The surface this antibody Fv covers on the ribonuclease P protein component of a candidate division KSB1 bacterium is mostly helical. Leucines lie among polar side chains, and lysine-bearing loops border the patch. All structures and outcomes here are computed, and none comes from an experiment.

Target: MHSAKLYSLKAGERLRGRKEFDELFQKGKRLTGKFVVIYYLPNNKRKVGFTVSKHYRRAVDRNRIKRLLREVYRQNKTLFKGRFIFFAKYSKPLPQYSQILADVLTLGQQIENH

Starting design: VH: EVQLQESGPSLVKPSQTLSLTCSVTGDSISTRYWSWIRKFPGNKLEYMGYIGGSGNTYYHPSLKSRISITRDTSKNQHYLQLSSVTTEDTATYYCANFNPDYWGEGTLVTVSA VL: DIVLTQSPATLSVTPGDSVSLSCRASQSIDNQLHWYQQKSHESPRLLIKYATQLQSGIPSRFSGSGSGTDFTLSINSVETEDFGMYFCQQLVSLNRTFGGGTKLEIK

Folding the sequences together gives this model.
């Protein structure tokens, strides 16, 4: 039986503030899929942030897509050790869970752990 | 180096369940995603689905009601079960990683009365 | 779902010829496409990643081009070990669909 704890996103696992985001945007390795871009730096501790394109004009759409990114990350945390930003590119129609998942899994295979 | 090897019966009767094992060496199955792929007579490839490091699965919609992919992390194996087979399920079955760039040797399964 | 159409179905050539194999997607998949080779009695082998990136260990006579819906695998000066099946695969949907294949055979 699955435990909700295995898939939770803990507060200490969130990127906090502009400084942490900017470090990843500036120094991180950039992996680009059709719907998602991942910025990545290695680290022993997990840190993750979720952002979306400003071209999504409606707040409800942006919030929905951020929720999809978070859920894909929660269900697949074993692929992602280190610091990450998951960015959803603008897409019309809005990306669905399965499209975001496909990108995240495909890009995740390119991340080498040492 | 990652190596994968399929095993299981080569002949299955219609309406029975096809069961195959993929044995993985050179990596832990609990940290990666693993695929099942089959090749039909006539050289058509079908991506059947995957199992991830947490045991999460995806199945091709055409197989969703008949397919099960499971794992045993202590044996470093994952398994394919395909129920209610017909002669149209005759194919060479491959296990692979997610990319995929590591493939097993494949095993021919014939569904025949 | 995304359909990949490969053409021609069969291509007969003499060693030394240069050839191009086509894969067309039913909708844009950007660069999210892999190319595979499968020789008789062997498992598929990844040749080209993300439409254009040569996989490690693959000879430089292989190259890939295209994006969006139209993709090409090129073999410059075909060698006898190159005969076999060639498949493209899309990575945009979880179905991870393969094309129908092109058979490269000796003339």
């Amino acid at each position: 039986m699955h435990s909700a704890k295995l898939y939770s996103l803990k507060a200490g696992e969130r990127l906090r503030g502009r400084k942490e985001f900017d470090e990843l945007f500036q120094k991180g390795k950039r992996l680009t899929g059709k719907f998602v871009v991942i910025y990545y730096l290695p680290n022993n501790k997990r840190k993750v942030g979720f952002t979306v394109s400003k071209h999504y004009r409606r707040a409800v759409d942006r919030n929905r897509i951020k929720r999809l990114l978070r859920e894909v990350y929660r269900q697949n945390k074993t692929l992602f050790k280190g610091r990450f930003i998951f960015f959803a590119k603008y897409s019309k129609p809005l990306p669905q869970y399965s499209q975001i998942l496909a990108d995240v899994l495909t890009l995740g295979q390119q991340i080498e752990n040492h | 180096e990652v190596q994968l090897q399929e095993s299981g019966p080569s002949l299955v009767k219609p309406s029975q369940t096809l069961s195959l094992t993929c044995s993985v060496t050179g990596d832990s199955i609990s940290t990666r995603y693993w695929s099942w792929i089959r090749k039909f007579p006539g050289n058509k490839l079908e991506y059947m689905g995957y199992i991830g490091g947490s045991g999460n699965t995806y199945y091709h919609p055409s197989l969703k009601s008949r397919i099960s992919i499971t794992r045993d992390t202590s044996k470093n194996q994952h398994y394919l079960q395909l129920s209610s087979v017909t002669t149209e399920d005759t194919a060479t079955y491959y296990c692979a990683n997610f990319n995929p760039d590591y493939w097993g040797e494949g095993t021919l399964v014939t569904v025949s009365a | 779902d995304i359909v990949l159409t490969q053409s021609p179905a069969t291509l007969s050539v003499t060693p030394g010829d240069s050839v191009s194999l086509s894969c067309r997607a039913s909708q844009s998949i950007d660069n999210q496409l892999h190319w595979y080779q499968q020789k008789s009695h062997e498992s598929p082998r990844l040749l080209i990643k993300y439409a254009t990136q040569l996989q490690s260990g693959i000879p430089s006579r292989f190259s890939g081009s295209g994006s969006g819906t139209d993709f090409t695998l090129s073999i410059n000066s075909v060698e006898t070990e190159d005969f076999g099946m060639y498949f493209c695969q899309q990575l945009v949907s979880l179905n991870r669909t393969f094309g129908g294949g092109t058979k490269l055979e000796i003339k």

HC and LC mark binder residues, numbered sequentially along the heavy and light chains. Residues without a chain label belong to the target.

At the start, HC Tyr33 and HC Phe98 rest against Leu105, LC Tyr50 and LC Arg96 meet Thr106, and CDR-L1 reaches Lys34. Each design is built on the current lead, initially this Fv, and compared with it.

The first edit, LC N31K, replaces a CDR-L1 asparagine with no stable target contact. Predicted affinity increases, making this the current lead. The lysine makes no lasting contact either, but neighbouring LC Gln32 now lies against Gly33, so the benefit may be indirect.

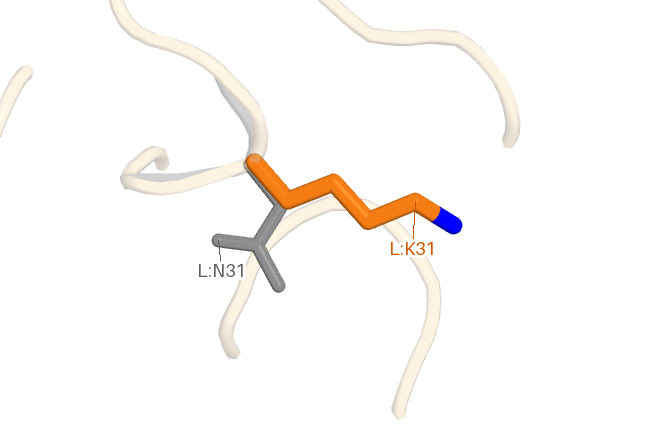
LC N31K is shown with the old side chain gray and the new one orange; target residues, blue in these close-ups, are too distant to appear. The close-ups each come from a single predicted structure, whose polar contacts are dashed; a bond that most other predictions lack is treated as absent in the text.

HC P100S removes a CDR-H3 proline that has no persistent hold on the target. Predicted affinity is essentially unchanged, and the edit is dropped. Serine also stays clear, and a hydrogen bond gained between HC Asn56 and Asn76 brings no evident advantage.

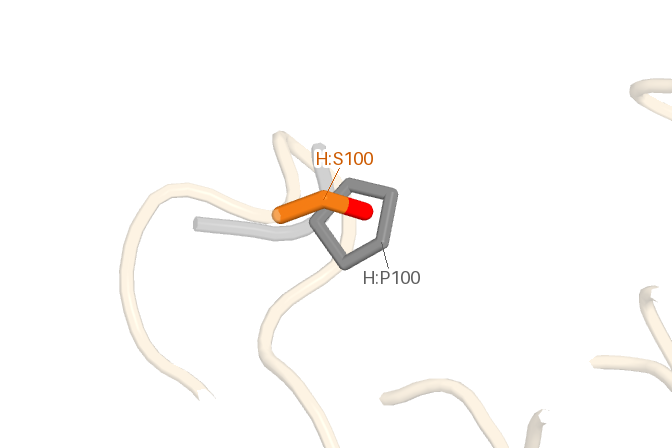
HC P100S is shown with no target residue in range.

The next design combines HC Y33Q, HC F98S and LC D30V. The tyrosine hydrogen-bonds to Asn76 and covers Leu79 and Leu105, the phenylalanine contacts Leu105 and Gln109, and the aspartate pairs with Lys34 and Lys89. Predicted affinity decreases sharply, with no reliable placement of the binder. Losing aromatic cover and salt bridges together is a plausible cause, though their shares cannot be separated.

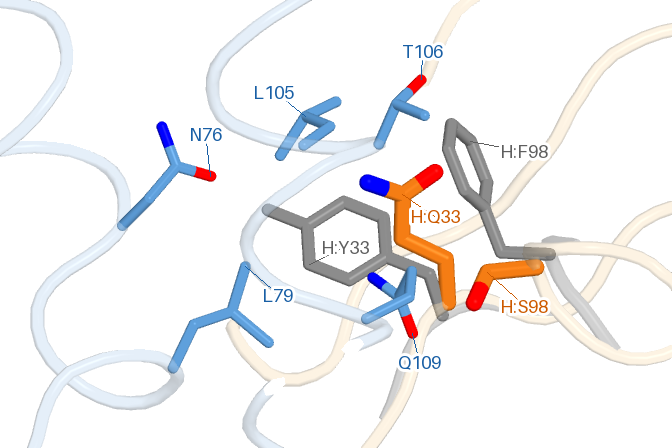
HC Y33Q and HC F98S are overlaid on the earlier pose beside Asn76, Leu79, Leu105 and Gln109.

LC D30R reverses the charge facing Lys34 and Lys89, while LC L94E replaces a CDR-L3 leucine lying on Leu101 and Ala102. There is a large decrease in predicted affinity, and the binding geometry is uncertain. Arginine would be expected to repel the lysines, and glutamate to lose hydration against a nonpolar patch; either could be responsible.

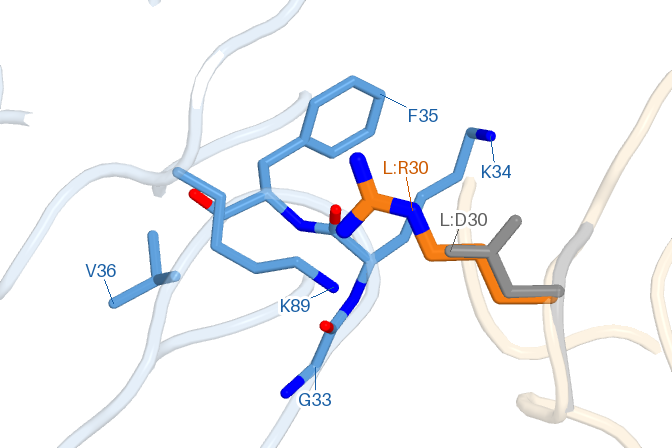
LC D30R is overlaid on the earlier pose near Lys34 and Lys89.

LC N95L changes a CDR-L3 asparagine without a consistent target partner. Predicted affinity decreases. Leucine finds no partner either, but the salt bridge from LC Asp30 to Lys89 disappears, suggesting a knock-on effect in this background.

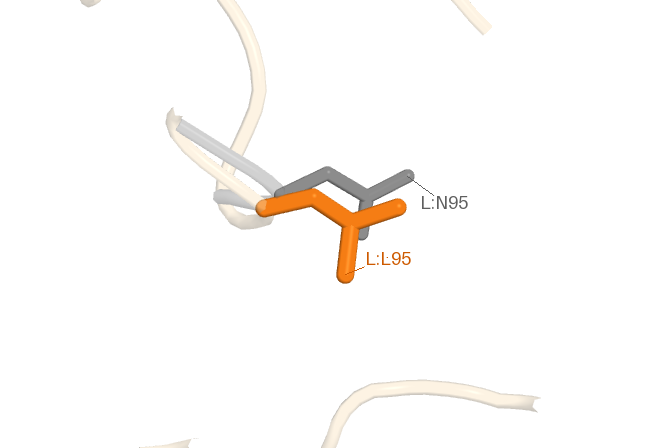
LC N95L appears without nearby target residues.

In CDR-H2, HC Y50M replaces a ring resting on Leu105, and HC S54K a serine that grazes Tyr7 and Gln75. The pair decreases predicted affinity. Methionine only brushes Leu105, and lysine reaches Gln75 but approaches the positive Arg74. Hydrogen bonds from LC Ser28 to Lys34 and LC Tyr50 to Gln110 also vanish. Thinner packing and charge repulsion may both contribute.

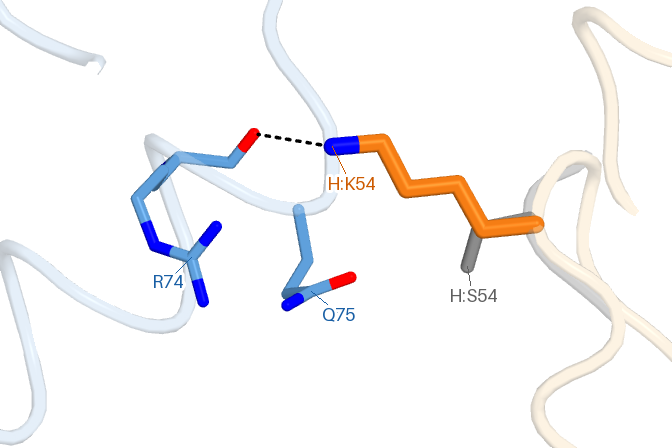
HC S54K is shown near Arg74 and Gln75, with the old binder overlaid on the new pose.

HC Y50D changes the same ring over Leu105, alongside LC S93Y at a serine just reaching Ala102. Predicted affinity decreases steeply, and no trustworthy pose emerges. A carboxylate suits a leucine surface poorly, and the new tyrosine may crowd the helix, but both explanations are tentative.

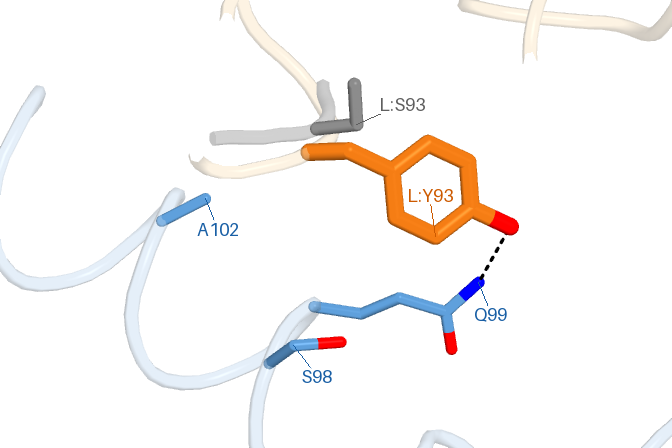
LC S93Y is shown beside Ser98, Gln99 and Ala102.

Next come HC D101E, LC I29V and LC Y50F. The aspartate has no regular target contact, the isoleucine skims Lys34, and the CDR-L2 tyrosine lies against Thr106 and Gln110, hydrogen-bonding to the latter. Predicted affinity increases, and all three edits enter the current lead. Glutamate and valine behave like their predecessors, while phenylalanine keeps the packing without the hydrogen bond. That bond appears dispensable, although this design alone cannot assign the gain.

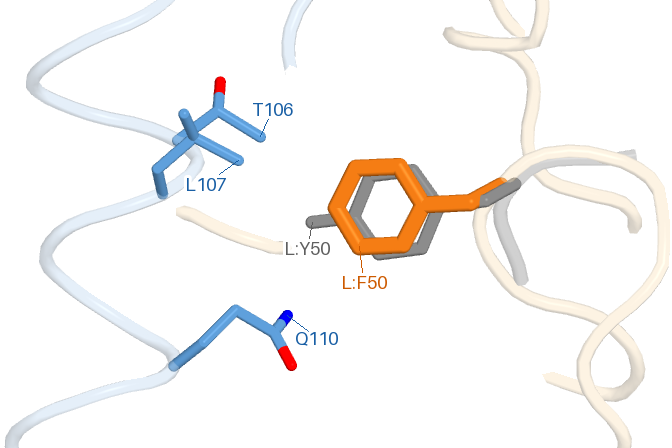
LC Y50F is shown with Thr106, Leu107 and Gln110.

LC Q32M alters the glutamine against Gly33, LC S93T the serine at the edge of Ala102, and LC N95T an asparagine lacking steady contact. The result is a large decrease in predicted affinity. The binder shifts, bringing methionine onto Ser98 and Leu101, while neither threonine engages. The new nonpolar contact apparently fails to compensate for the displacement.

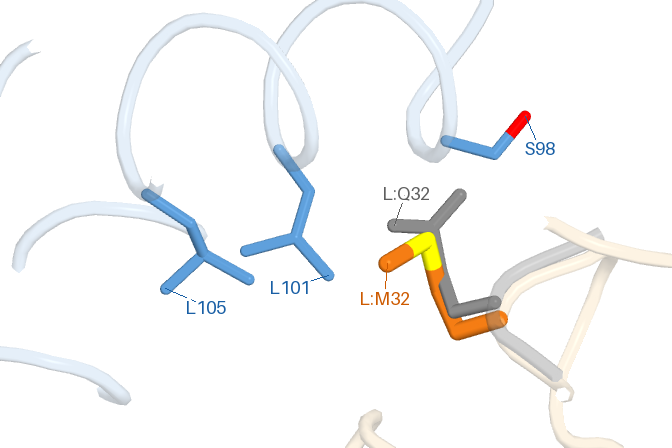
LC Q32M is shown with Ser98, Leu101 and Leu105, the old binder overlaid on the new pose.

HC I29V shortens a CDR-H1 residue that does not consistently meet the target. Predicted affinity holds about level, and the current lead stays. Valine remains off the interface too, which probably explains the tolerance.

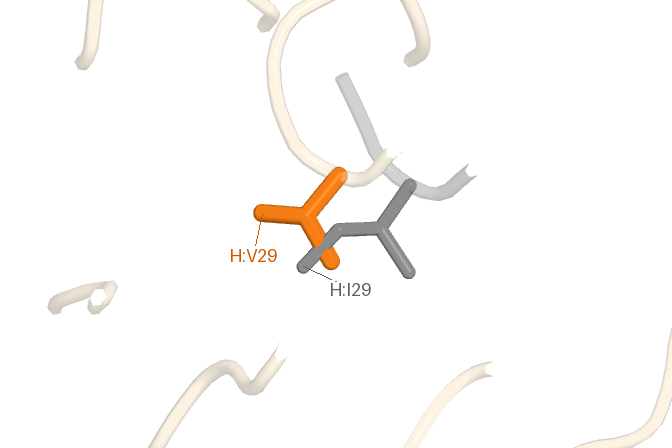
HC I29V is shown with no target residue close by.

Another design joins HC T31S, LC V29I and LC Q32A. The threonine lightly touches Leu79 and Glu112, the valine grazes Lys34, and the glutamine contacts Gly33. Predicted affinity decreases greatly. In a different pose, serine brushes Gln109, isoleucine has no stable contact, and alanine skims Ser98 and Leu101. Both designs replacing LC Gln32 move the binder, hinting that it helps set the orientation, though neither isolates it.

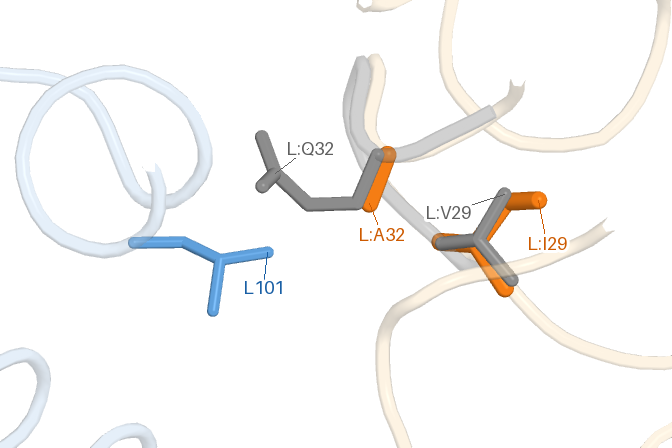
LC Q32A and LC V29I are shown with Leu101, the old binder overlaid on the new pose.

LC F50Y returns the hydroxyl to the ring on Thr106 and Gln110. With this single edit, predicted affinity decreases. Hydrogen bonds form to Gln110 and between HC Asn56 and Asn76, while LC Gln32 leaves Gly33. Phenylalanine is therefore preferred here, perhaps because the hydroxyl's bond does not repay the cost of shedding water.

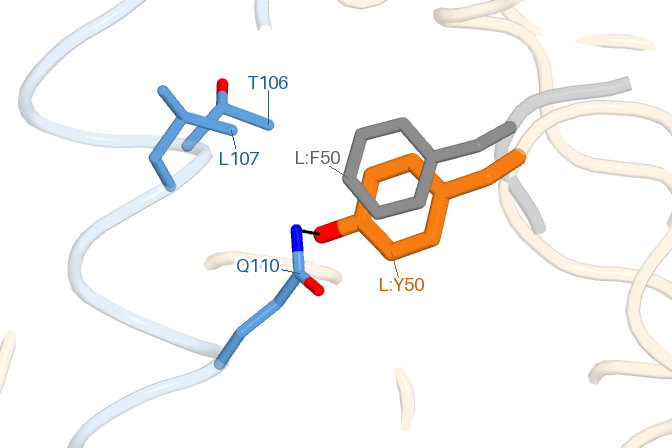
LC F50Y is shown with Thr106, Leu107 and Gln110.

HC P100S and LC N95L now come together, at positions still lacking steady target contact. Predicted affinity increases, and this becomes the current lead. Neither new side chain engages, but HC Asn99 now hydrogen-bonds to the Thr106 backbone and nestles against Thr106 and Gln109. Meanwhile HC Tyr50 loses its packing on Leu105, and LC Gln32 on Gly33. Removing proline may let CDR-H3 settle differently. Yet separately, on an earlier lead, these edits were neutral and unfavorable respectively, so the gain seems to depend on their combination or background.

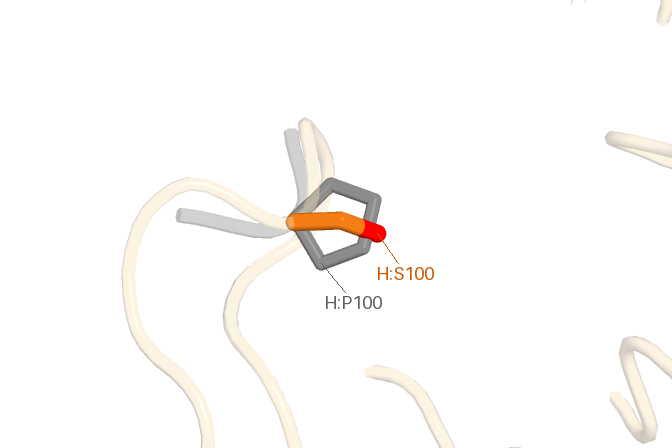
HC P100S is shown with no target residue within reach.

LC V92L enlarges a CDR-L3 valine lying against Lys34. A decrease in predicted affinity follows. Leucine keeps that contact, but the backbone hydrogen bond between LC Ser28 and Lys34 is lost, possibly because the extra bulk nudges the loops apart.

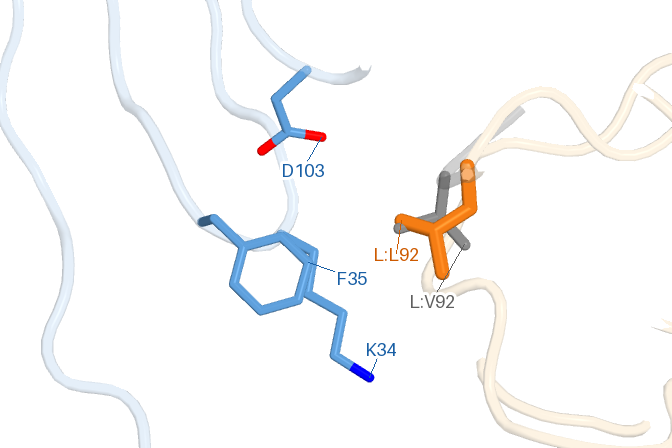
LC V92L is shown with Lys34, Phe35 and Asp103.

LC L94F replaces the leucine on Ser98, Leu101 and Ala102, and LC R96Y the arginine hydrogen-bonded to Thr106. Predicted affinity decreases heavily, and the complex cannot be modelled with confidence. Rigid rings may fit poorly here, or the arginine's bond may be missed.

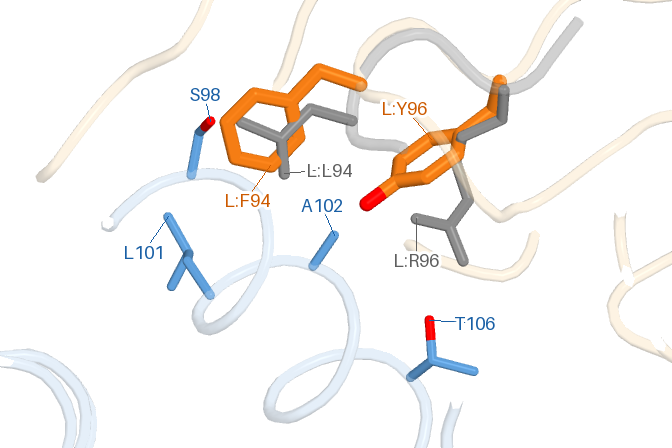
LC L94F and LC R96Y are shown with Ser98, Leu101, Ala102 and Thr106.

HC Y33N changes the tyrosine spanning Asn76, Leu79 and Leu105. With it come LC S28D and LC V92Y, at the residues that respectively hydrogen-bond to and press against Lys34. Predicted affinity decreases markedly. Asparagine retains only Leu79, aspartate trades the backbone bond for a Lys34 salt bridge, and the new tyrosine contacts Lys34 and Phe35. HC Tyr50 regains Leu105 and HC Asn56 bonds to Asn76, but these gains seemingly cannot offset the lost ring and backbone bond.

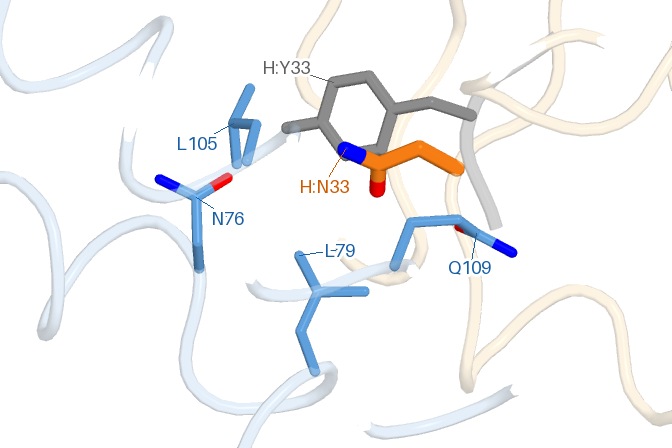
HC Y33N is shown with Asn76, Leu79, Leu105 and Gln109.

HC F98W expands the ring on Leu105, Thr106 and Gln109, and LC S28T adds a methyl at the backbone link to Lys34. Again the decrease in predicted affinity is large. Tryptophan keeps the packing and hydrogen-bonds to Thr106, and HC Arg32 pairs with Glu112. However, threonine merely grazes Lys34, and HC Asn99 loses its packing against Gln109. Added bulk at either site may disturb the fit.

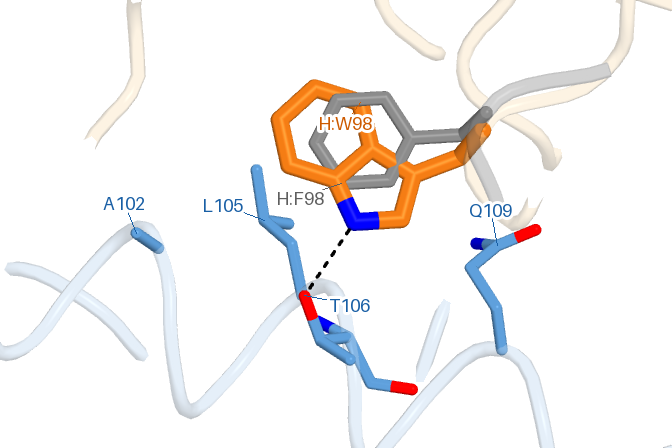
HC F98W is shown with Ala102, Leu105, Thr106 and Gln109.

LC Q53H replaces a CDR-L2 glutamine in glancing contact with Gln110. Predicted affinity barely moves, and the edit is not kept. Histidine has no lasting contact, suggesting that this rim position contributes little.

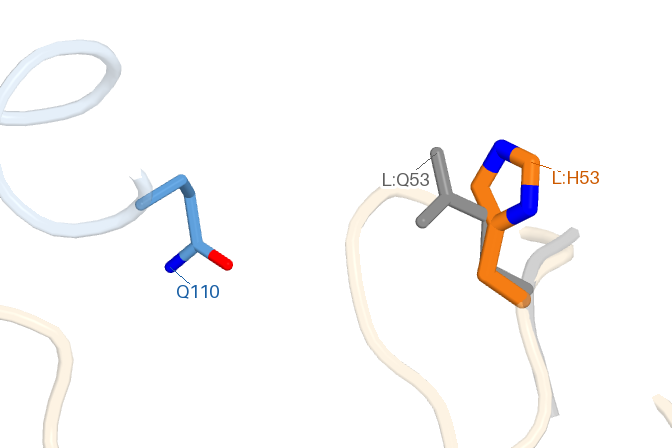
LC Q53H is shown near Gln110.

The best design overall carries HC P100S and D101E with LC I29V, N31K, Y50F and N95L. Its predicted affinity is far above that of the start, and its interface is modelled with confidence.

Final design: VH: EVQLQESGPSLVKPSQTLSLTCSVTGDSISTRYWSWIRKFPGNKLEYMGYIGGSGNTYYHPSLKSRISITRDTSKNQHYLQLSSVTTEDTATYYCANFNSEYWGEGTLVTVSA VL: DIVLTQSPATLSVTPGDSVSLSCRASQSVDKQLHWYQQKSHESPRLLIKFATQLQSGIPSRFSGSGSGTDFTLSINSVETEDFGMYFCQQLVSLLRTFGGGTKLEIK

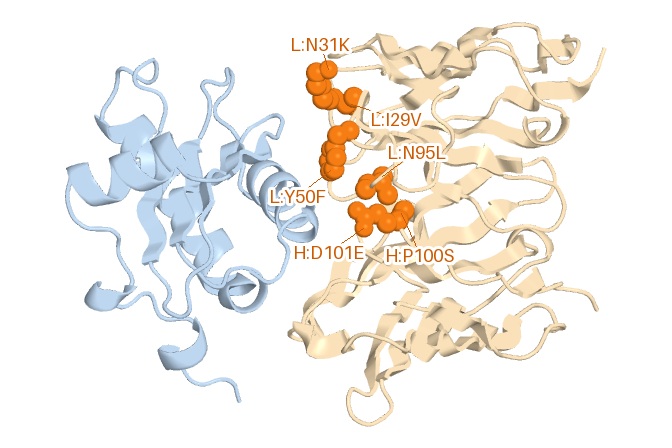
The final complex is shown with the target pale blue, the binder pale orange and the changed side chains as orange spheres.

For this target, the predictions favor aromatic cover around Leu105 and Thr106: HC Tyr33, which also bonds to Asn76, HC Phe98, and phenylalanine over tyrosine at LC 50. Thr106 also takes hydrogen bonds from HC Asn99, LC Arg96 and the LC Leu91 backbone. An aliphatic LC Leu94 suits Leu101 and Ala102. The lysine edge favors acidic LC Asp30 toward Lys89, with compact LC Ser28 and LC Val92 at Lys34. Several of these preferences rest on combined edits and remain inferences.

The predictions argue against shrinking the heavy-chain rings, placing charge on the leucine patch, aiming positive side chains at Lys34, Lys89 or Arg74, and adding bulk at LC 92. Extra hydrogen bonds alone do not assure higher predicted affinity, and loop positions without direct contacts are best judged in combination with the rest of the binder.